The target was a DUF3019 domain-containing protein from Vibrio.

Target sequence: MTVPILLALFSLSGQGAVLDTPNYIVDIELHCAEGNVSCDNVTYKGVSKRSSNQIILKGHTLHRSCSDGKTPCQFVGYEFVNGKVQYRVFETGLLQVKNNHGVTLIEEQGQWNYDSTSGKE

Starting nanobody (each chain numbered sequentially): QVQLQESGGGLVQAGGSLRLSCAAAGRTDSLTAMGWFRQAPGKEREFVGTMFMSRGSAYYADSVKGRFIISRDNAKNTVYLQMNSLKPEDTAVYYCAAGVDNEVNEESKSYWGQGTQVTVSS

Predicted starting complex, target first:
């Protein structure tokens, strides 16, 4: 006998998600109103699984251009800049970090978890 | 600064349980994440799990998923590691580690406890 659990769907919007990669745990939080196509107030909180060192970055949603060349079209992830180092966290779960010479410093495929309290495992 | 003190380690038979505690003192209102690492003799320190303090969500290494549970008691500024179904391979010194909110775009080094020994006999 299964009792349905009422989930507040709007409790998932405006909340972040966590990316679990081989070497990092990354918490992504959006600080923009629900319904916005893009957000320029996104927080990245990263924890290294090797050193426990942590970093907090501010960034924005990343979109491909529409065919008109002017409008953000498809959401592809998030981008953050730390000095001359670029962090991208793609909706596919790819974490990519490059320096200002185009050298890839980190490239790791992770798994998204939207709420660990939901029993995801 | 933040000071961390682990407790609860000991000797336990395989299949048994232990609960470790990590008490935080100092500037605990600025903690970003608290987590657990372990180091067996002759091996590199290994990630066990972490909890992001703003949301209370916890994430675990594959080797301990389903057996270990991180929880917290905000009133005591304490994070726990409940270890169930222990195996000899879990034998290690267990360390608590914590980070604090820093200025944006600055990497911060973590704060570490002194460690507590867990020994699982076969």
């Amino acid at each position: 006998m299964t009792v349905p659990i009422l989930l507040a769907l709007f409790s998932l919007s405006g909340q972040g998600a966590v990316l679990d990669t081989p070497n990092y745990i990354v918490d992504i939080e959006l600080h923009c109103a629900e319904g916005n196509v893009s957000c320029d107030n996104v927080t990245y909180k990263g924890v290294s699984k090797r050193s426990s060192n942590q970093i907090i970055l501010k960034g924005h949603t990343l979109h491909r251009s529409c065919s008109d060349g002017k409008t953000p079209c498809q959401f592809v992830g998030y981008e953050f800049v730390n000095g001359k180092v670029q962090y991208r966290v793609f909706e596919t779960g790819l974490l990519q970090v490059k320096n200002n010479h185009g050298v890839t410093l980190i490239e790791e495929q992770g798994q998204w978890n939207y709420d660990s309290t939901s029993g995801k495992e | 600064q933040v000071q961390l003190q682990e407790s609860g380690g000991g000797l336990v038979q395989a299949g048994g349980s232990l609960r470790l505690s990590c008490a935080a003192a100092g500037r605990t209102d600025s903690l970003t994440a608290m987590g657990w690492f372990r180091q067996a003799p002759g091996k590199e320190r290994e990630f066990v799990g972490t909890m992001f303090m703003s949301r209370g969500s916890a994430y675990y290494a594959d080797s301990v998923k389903g057996r270990f549970i991180i929880s917290r008691d905000n009133a005591k500024n304490t994070v726990y590691l409940q270890m169930n179904s222990l195996k000899p391979e879990d034998t290690a010194v267990y360390y608590c580690a914590a980070g604090v909110d820093n200025e944006v775009n600055e990497e911060s080094k973590s704060y570490w406890g002194q460690g507590t020994q867990v020994t699982v006999s076969s």

All structures and effects on binding described here were computed, and none has been tested experimentally.

## Variant 1: G99L

Binder G99, in CDR3, had no side chain and only grazed target Q54. The substitution G99L was predicted to be beneficial, and this variant became the parent sequence. The leucine lay against target Q54, I55 and I56, and the nanobody shifted, losing a backbone hydrogen bond from its S108 to target Q54 while its T32 gained a hydrogen bond to target K45. Leucine probably filled space beside the target strand that glycine had left empty.

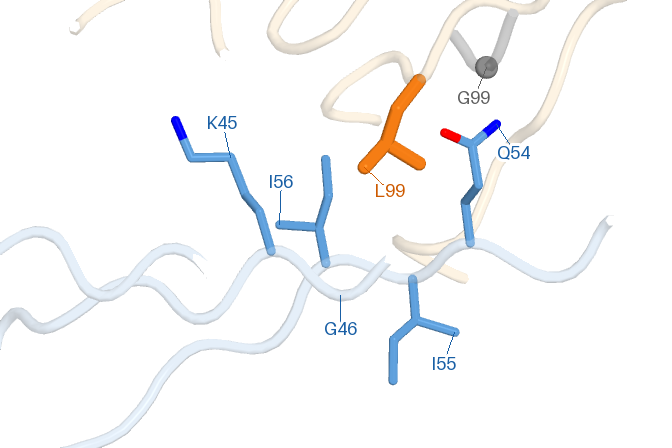
G99L near target K45, Q54, I55 and I56, with the old residue in gray, the new side chain in orange and the target in blue. Only one of the repeated predictions is pictured each time, with dashes for its possible hydrogen bonds; a bond that most other predictions lack is treated as absent in the text.

## Variant 2: T32Y and E107Y

In CDR1, binder T32 hydrogen-bonded to target K45 and touched I56, while binder E107 in CDR3 had no consistent partner. Changing both to tyrosine gave a large predicted loss, and neither substitution was kept. Y32 still touched target K45 and I56 but made no hydrogen bond, and Y107 reached target N53 and I55. A ring may have been too bulky at position 32, although either tyrosine could have been responsible.

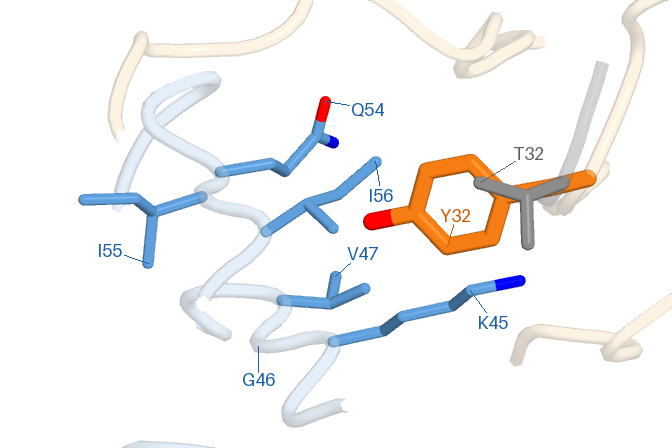
T32Y beside target K45, V47, Q54 and I56.

## Variant 3: F52L and D101E

Binder F52, in CDR2, rested on target V18, I25, D27 and V47, and binder D101 lay against target I56. With F52L and D101E, the nanobody was predicted to bind more tightly, so both entered the parent sequence.

L52 kept the phenylalanine's contacts except for V47, and E101 formed a salt bridge with target K45. The pose moved again, with binder T32 switching its hydrogen bond from target K45 to Q54. Glutamate's extra methylene plausibly brought the negative charge within reach of the lysine, but its contribution could not be separated from the leucine's.

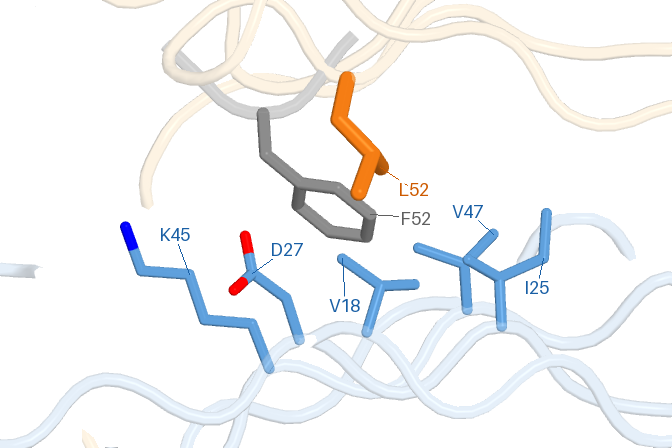
F52L among target V18, I25, D27 and V47.

## Variant 4: T32S, V100L and N102I

Binder T32 and the backbone of binder V100 both hydrogen-bonded to target Q54, whereas binder N102 only brushed target Q54 and I56. Together, T32S, V100L and N102I produced a predicted gain and were carried into the parent sequence.

S32 and L100 preserved those hydrogen bonds, and I102 settled against target Q54 and I56. Further along CDR3, E106 gained a backbone hydrogen bond with target I56, E107 met target I55, and S108 gained a hydrogen bond to target Q54. A nonpolar side chain beside I56 may have helped seat the loop along this strand, though no substitution was tested alone.

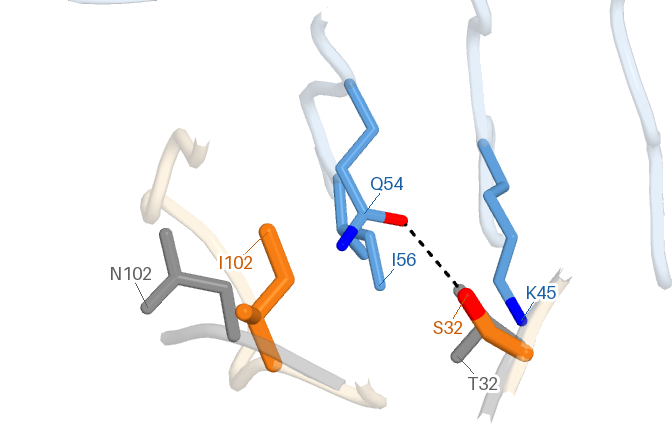
N102I and T32S with target K45, Q54 and I56.

## Variant 5: I102F and K109Y

Binder I102 sat against target Q54 and I56, and binder K109 against target N53. The pair I102F and K109Y was predicted to be strongly deleterious and was discarded. Y109 retained the N53 contact, but F102 made only glancing contact with I56, and binder E106 lost its backbone bond to that residue. The rigid phenyl ring may have fitted less well than isoleucine, loosening the loop, though the tyrosine could also have contributed.

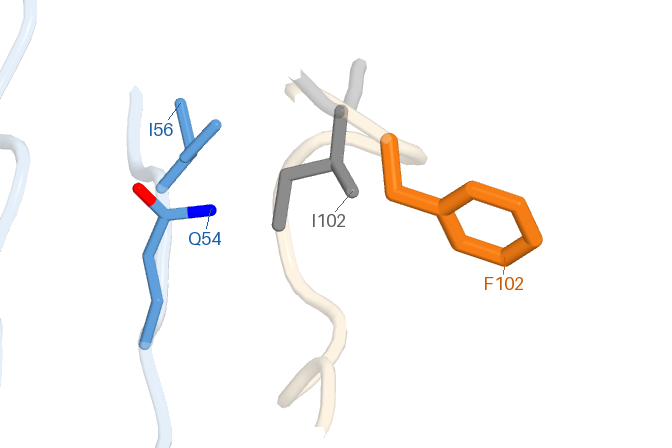
I102F next to target Q54 and I56.

## Variant 6: S32D and L99I

Binder S32 hydrogen-bonded to target Q54, and binder L99 now lay against target V47 and Q54. Combining S32D with L99I was expected to hurt considerably, so the parent sequence stayed unchanged.

D32 kept the hydrogen bond and added a salt bridge to target K45, while I99 touched target V47, S52 and Q54. However, binder L100 and E106 lost their backbone bonds to the target, and I102 left target Q54. Isoleucine branches closer to the backbone than leucine, which may have displaced CDR3. Whichever substitution caused the rearrangement, a new salt bridge did not make up for it.

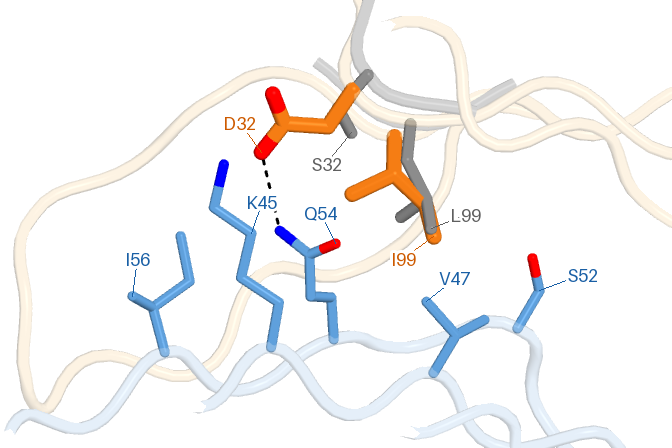
L99I and S32D with target K45, V47, S52, Q54 and I56.

## Variant 7: N105G

Binder N105 made a backbone-to-backbone hydrogen bond with target I56. On its own, N105G was predicted to be neutral, and the parent sequence kept its asparagine. Glycine made the same bond, suggesting that the main chain did the work here and the asparagine side chain was dispensable.

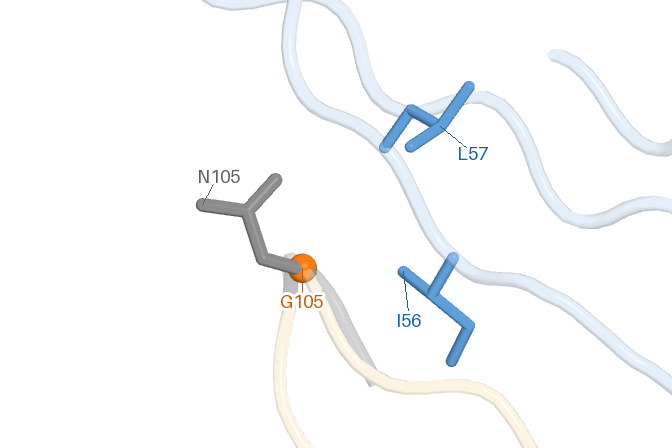
N105G alongside target I56 and L57.

## Variant 8: E107K

Binder E107 leaned against target I55. Reversing its charge with E107K made no appreciable difference to predicted binding, and the substitution was not adopted. Lysine touched I55 too. Both side chains have a hydrocarbon stem that can lie against isoleucine, and the charge at the tip apparently mattered little.

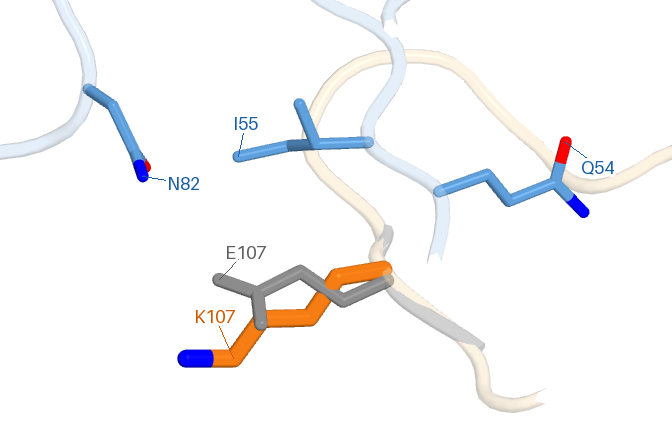
E107K near target Q54, I55 and N82.

## Variant 9: S32V and E107K

Here S32V accompanied E107K, changing the binder residues that hydrogen-bonded to target Q54 and touched target I55, respectively. The variant was predicted to bind more weakly and was set aside.

V32 scarcely reached Q54, K107 had no lasting contact, and binder E106 lost its backbone bond to target I56. Since E107K alone had been neutral, valine was the likelier cause. It resembles the earlier threonine in shape but lacks the hydroxyl that both threonine and serine could offer Q54.

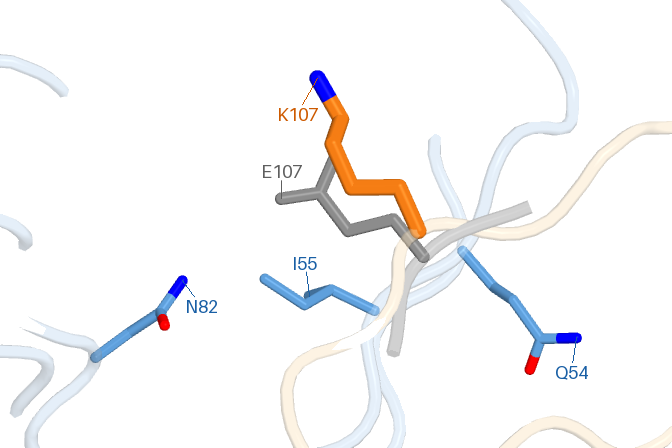
E107K, in the variant also carrying S32V, near target Q54, I55 and N82.

## Variant 10: S57N and L99S

Binder S57, in CDR2, only skimmed target D115, while L99 covered target V47 and Q54. The substitutions S57N and L99S brought a predicted loss and were not retained. N57 remained marginal to the interface. S99 no longer reached V47 and made only faint contact with target S52 and Q54, and binder I102 also slipped off Q54. Serine was probably too small to replace leucine, although the asparagine's effect was not isolated.

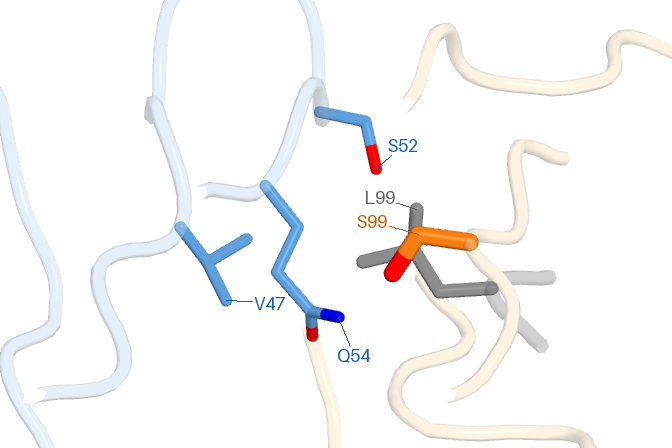
L99S beside target V47, S52 and Q54.

## Variant 11: M51N, E103Q and S108T

Binder M51 had no regular target contact, and E103 lay just within reach of target I56. Binder S108 paired with the backbone of target Q54 and made a further hydrogen bond to that residue. M51N, E103Q and S108T together were predicted to be highly deleterious, and all were dropped.

N51 and Q103 gained no contacts, and T108 kept only the backbone pairing. In CDR2, T50 and L52 lost target I25, and Y59 lost target D20. Position 51 commonly faces a nanobody's core, so a polar residue there might have disturbed CDR2 indirectly.

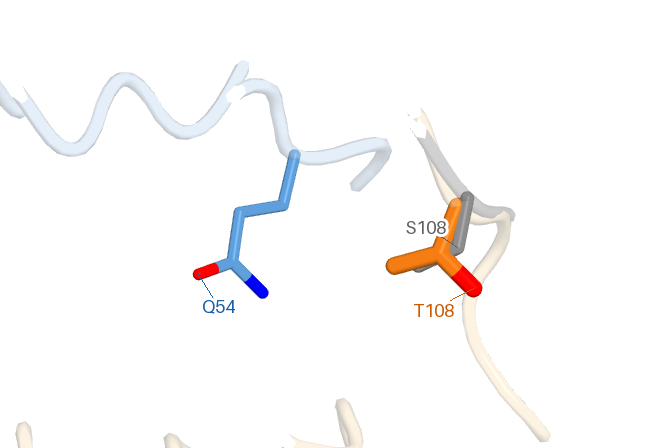
S108T next to target Q54.

## Variant 12: Y59H and L99T

Binder Y59 spread across target V18, D20, I25 and N113, and L99 contacted target V47 and Q54. Y59H with L99T was expected to hurt, leaving the parent sequence in place. H59 reached only V18 and I25, and T99 only Q54. Binder F47 and T50 also came away from target I25, and L100 lost its backbone bond to target Q54. Both replacements were smaller, so reduced coverage of the target was a plausible explanation.

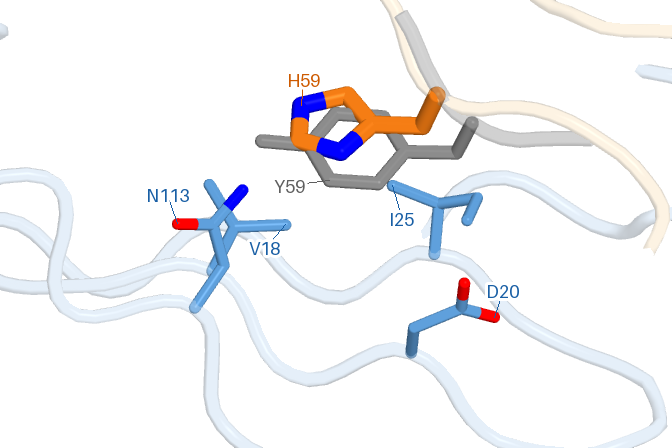
Y59H with target V18, D20, I25 and N113.

## Variant 13: L99N, N105G and E107S

Within CDR3, L99 touched target V47 and Q54, N105 bonded to the backbone of target I56, and E107 touched target I55. The combination of L99N, N105G and E107S was predicted to be neutral and did not replace the parent sequence.

G105 and S107 preserved their predecessors' contacts. N99 gave up V47 but stayed against Q54 and hydrogen-bonded to the backbone of target S52, while binder S110 traded its bonds to S52 for one to target N53. Asparagine branches at the same carbon as leucine, so similar shape and a new polar bond may have offset the lost nonpolar contact.

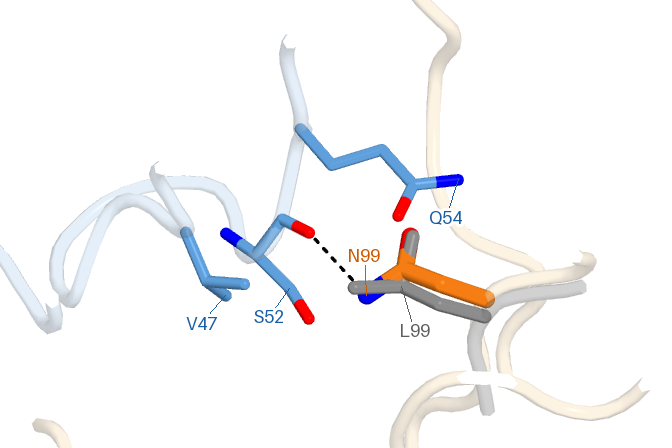
L99N among target V47, S52 and Q54.

## Variant 14: G56V, Y59L and S108L

Binder G56 had no settled partner, Y59 covered target V18, D20, I25 and N113, and S108 hydrogen-bonded to target Q54. With G56V, Y59L and S108L, the nanobody was predicted to bind much more weakly, and none was kept.

V56 reached target T117, but L59 lost I25 and L108 retained only its backbone pairing with Q54. Binder L52 also left target I25, and E106 lost its bond to target I56. Removing the broad ring and the serine hydroxyl may have weakened CDR2 and CDR3 contacts at once, and valine may have strained the CDR2 turn.

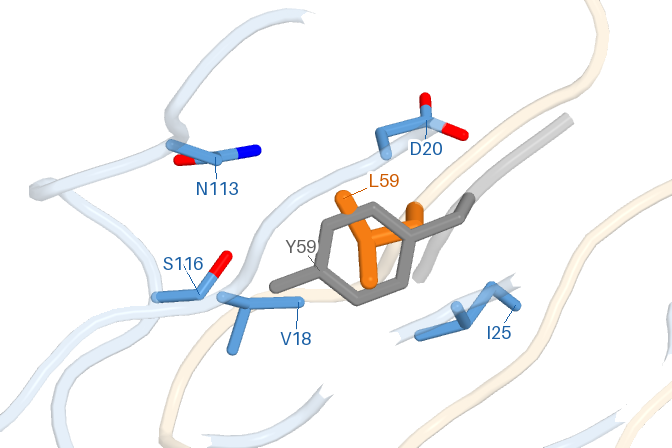
Y59L near target V18, D20, I25 and N113.

## Variant 15: L52T and N105D

Binder L52 lay on target V18, I25 and D27, and N105 paired with the backbone of target I56. A large predicted loss followed L52T and N105D, so neither was carried forward. D105 kept the backbone bond, whereas T52 made no persistent contact. Threonine was probably too short to reach the patch that leucine and phenylalanine had covered, though a cost from the aspartate's charge could not be excluded.

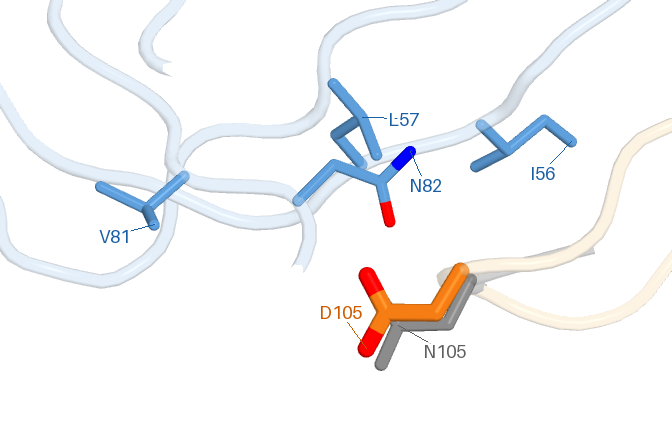
N105D beside target I56, L57, V81 and N82.

## Variant 16: L99Y and N105Q

Binder L99 contacted target V47 and Q54, while N105 made its backbone bond to target I56. L99Y together with N105Q was expected to hurt badly, and the parent sequence was retained. Y99 touched target V47, S52, N53 and Q54 and hydrogen-bonded to the S52 backbone. Yet Q105 lost its hold on the target, and binder I102 left target Q54 and I56. The large ring may have won its contacts by pushing the loop away, although glutamine could have shared the blame.

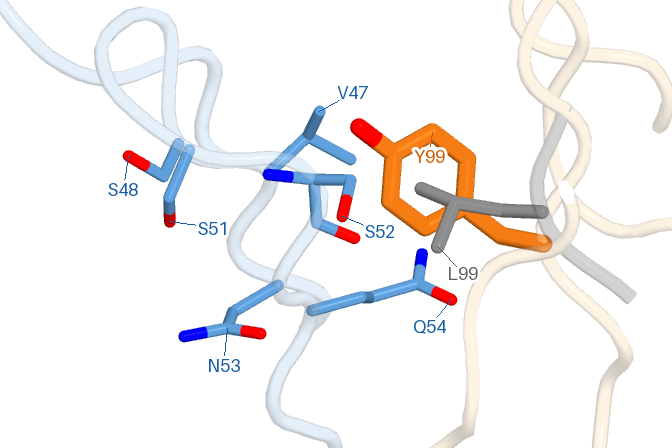
L99Y among target V47, S52, N53 and Q54.

## Variant 17: R55Y and A58Y

Binder R55, in CDR2, formed a salt bridge with target D27, hydrogen-bonded to the backbone of target I28 and touched target A17 and V18. Binder A58 had no stable contact. R55Y and A58Y were predicted to be severely deleterious and were rejected. The variant could not be placed reliably on the target, so its contacts were unknown. Losing the positive charge opposite D27 was a plausible cause, but added bulk at position 58 may also have mattered.

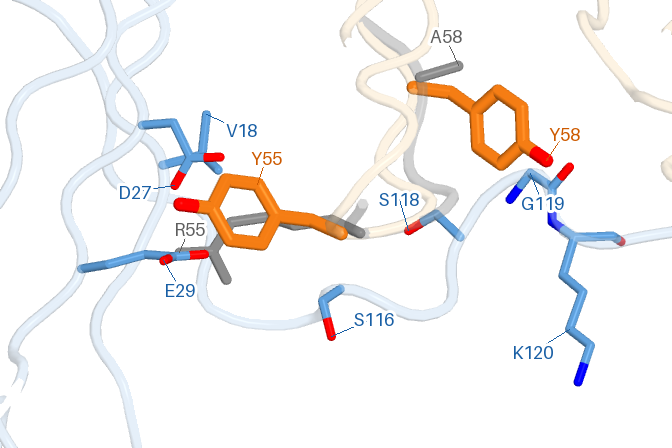
R55Y and A58Y laid onto the parent sequence's pose, near target V18, D27 and E29.

## What the target wants from a binder

Variant 4 was the best design overall, carrying T32S, F52L, G99L, V100L, D101E and N102I. Its interface was modeled with confidence, and it was predicted to bind much more tightly than the starting nanobody.

Final sequence: QVQLQESGGGLVQAGGSLRLSCAAAGRTDSLSAMGWFRQAPGKEREFVGTMLMSRGSAYYADSVKGRFIISRDNAKNTVYLQMNSLKPEDTAVYYCAALLEIEVNEESKSYWGQGTQVTVSS

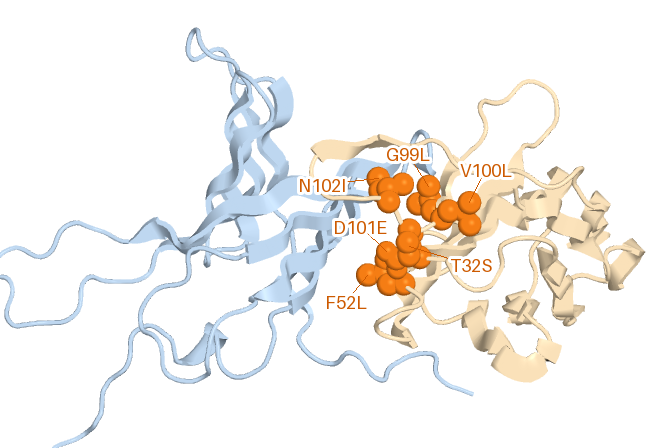
The final complex, with the target in pale blue, the binder in pale orange and side chains that differ from the start as orange spheres.

The predictions favored a CDR3 lying along target S52 to K58, held by backbone hydrogen bonds from binder positions 100, 105, 106 and 108. Around that pairing they favored leucine at 99, with asparagine apparently tolerated, an aliphatic residue at 102 beside target I56, and glutamate at 101 facing target K45. Small hydroxyl-bearing residues at 32 and 108 suited target Q54. Binder position 105 accepted glycine, and 107 accepted either charge.

On the patch around target V18, I25 and D27, the predictions favored a sizable nonpolar side chain at binder position 52, arginine at 55 and tyrosine at 59. Framework F37, F47 and W112 supplied further contacts with target I25, K49 and S52.

The predictions disfavored variants with aromatic rings at binder positions 32, 99 or 102, small or beta-branched residues at 99, or smaller replacements for L52 and Y59. Most of this evidence came from combined substitutions, so individual preferences remained inferences. In general, a new contact was a poor trade in these models when it came at the cost of CDR3's backbone pairing with the target.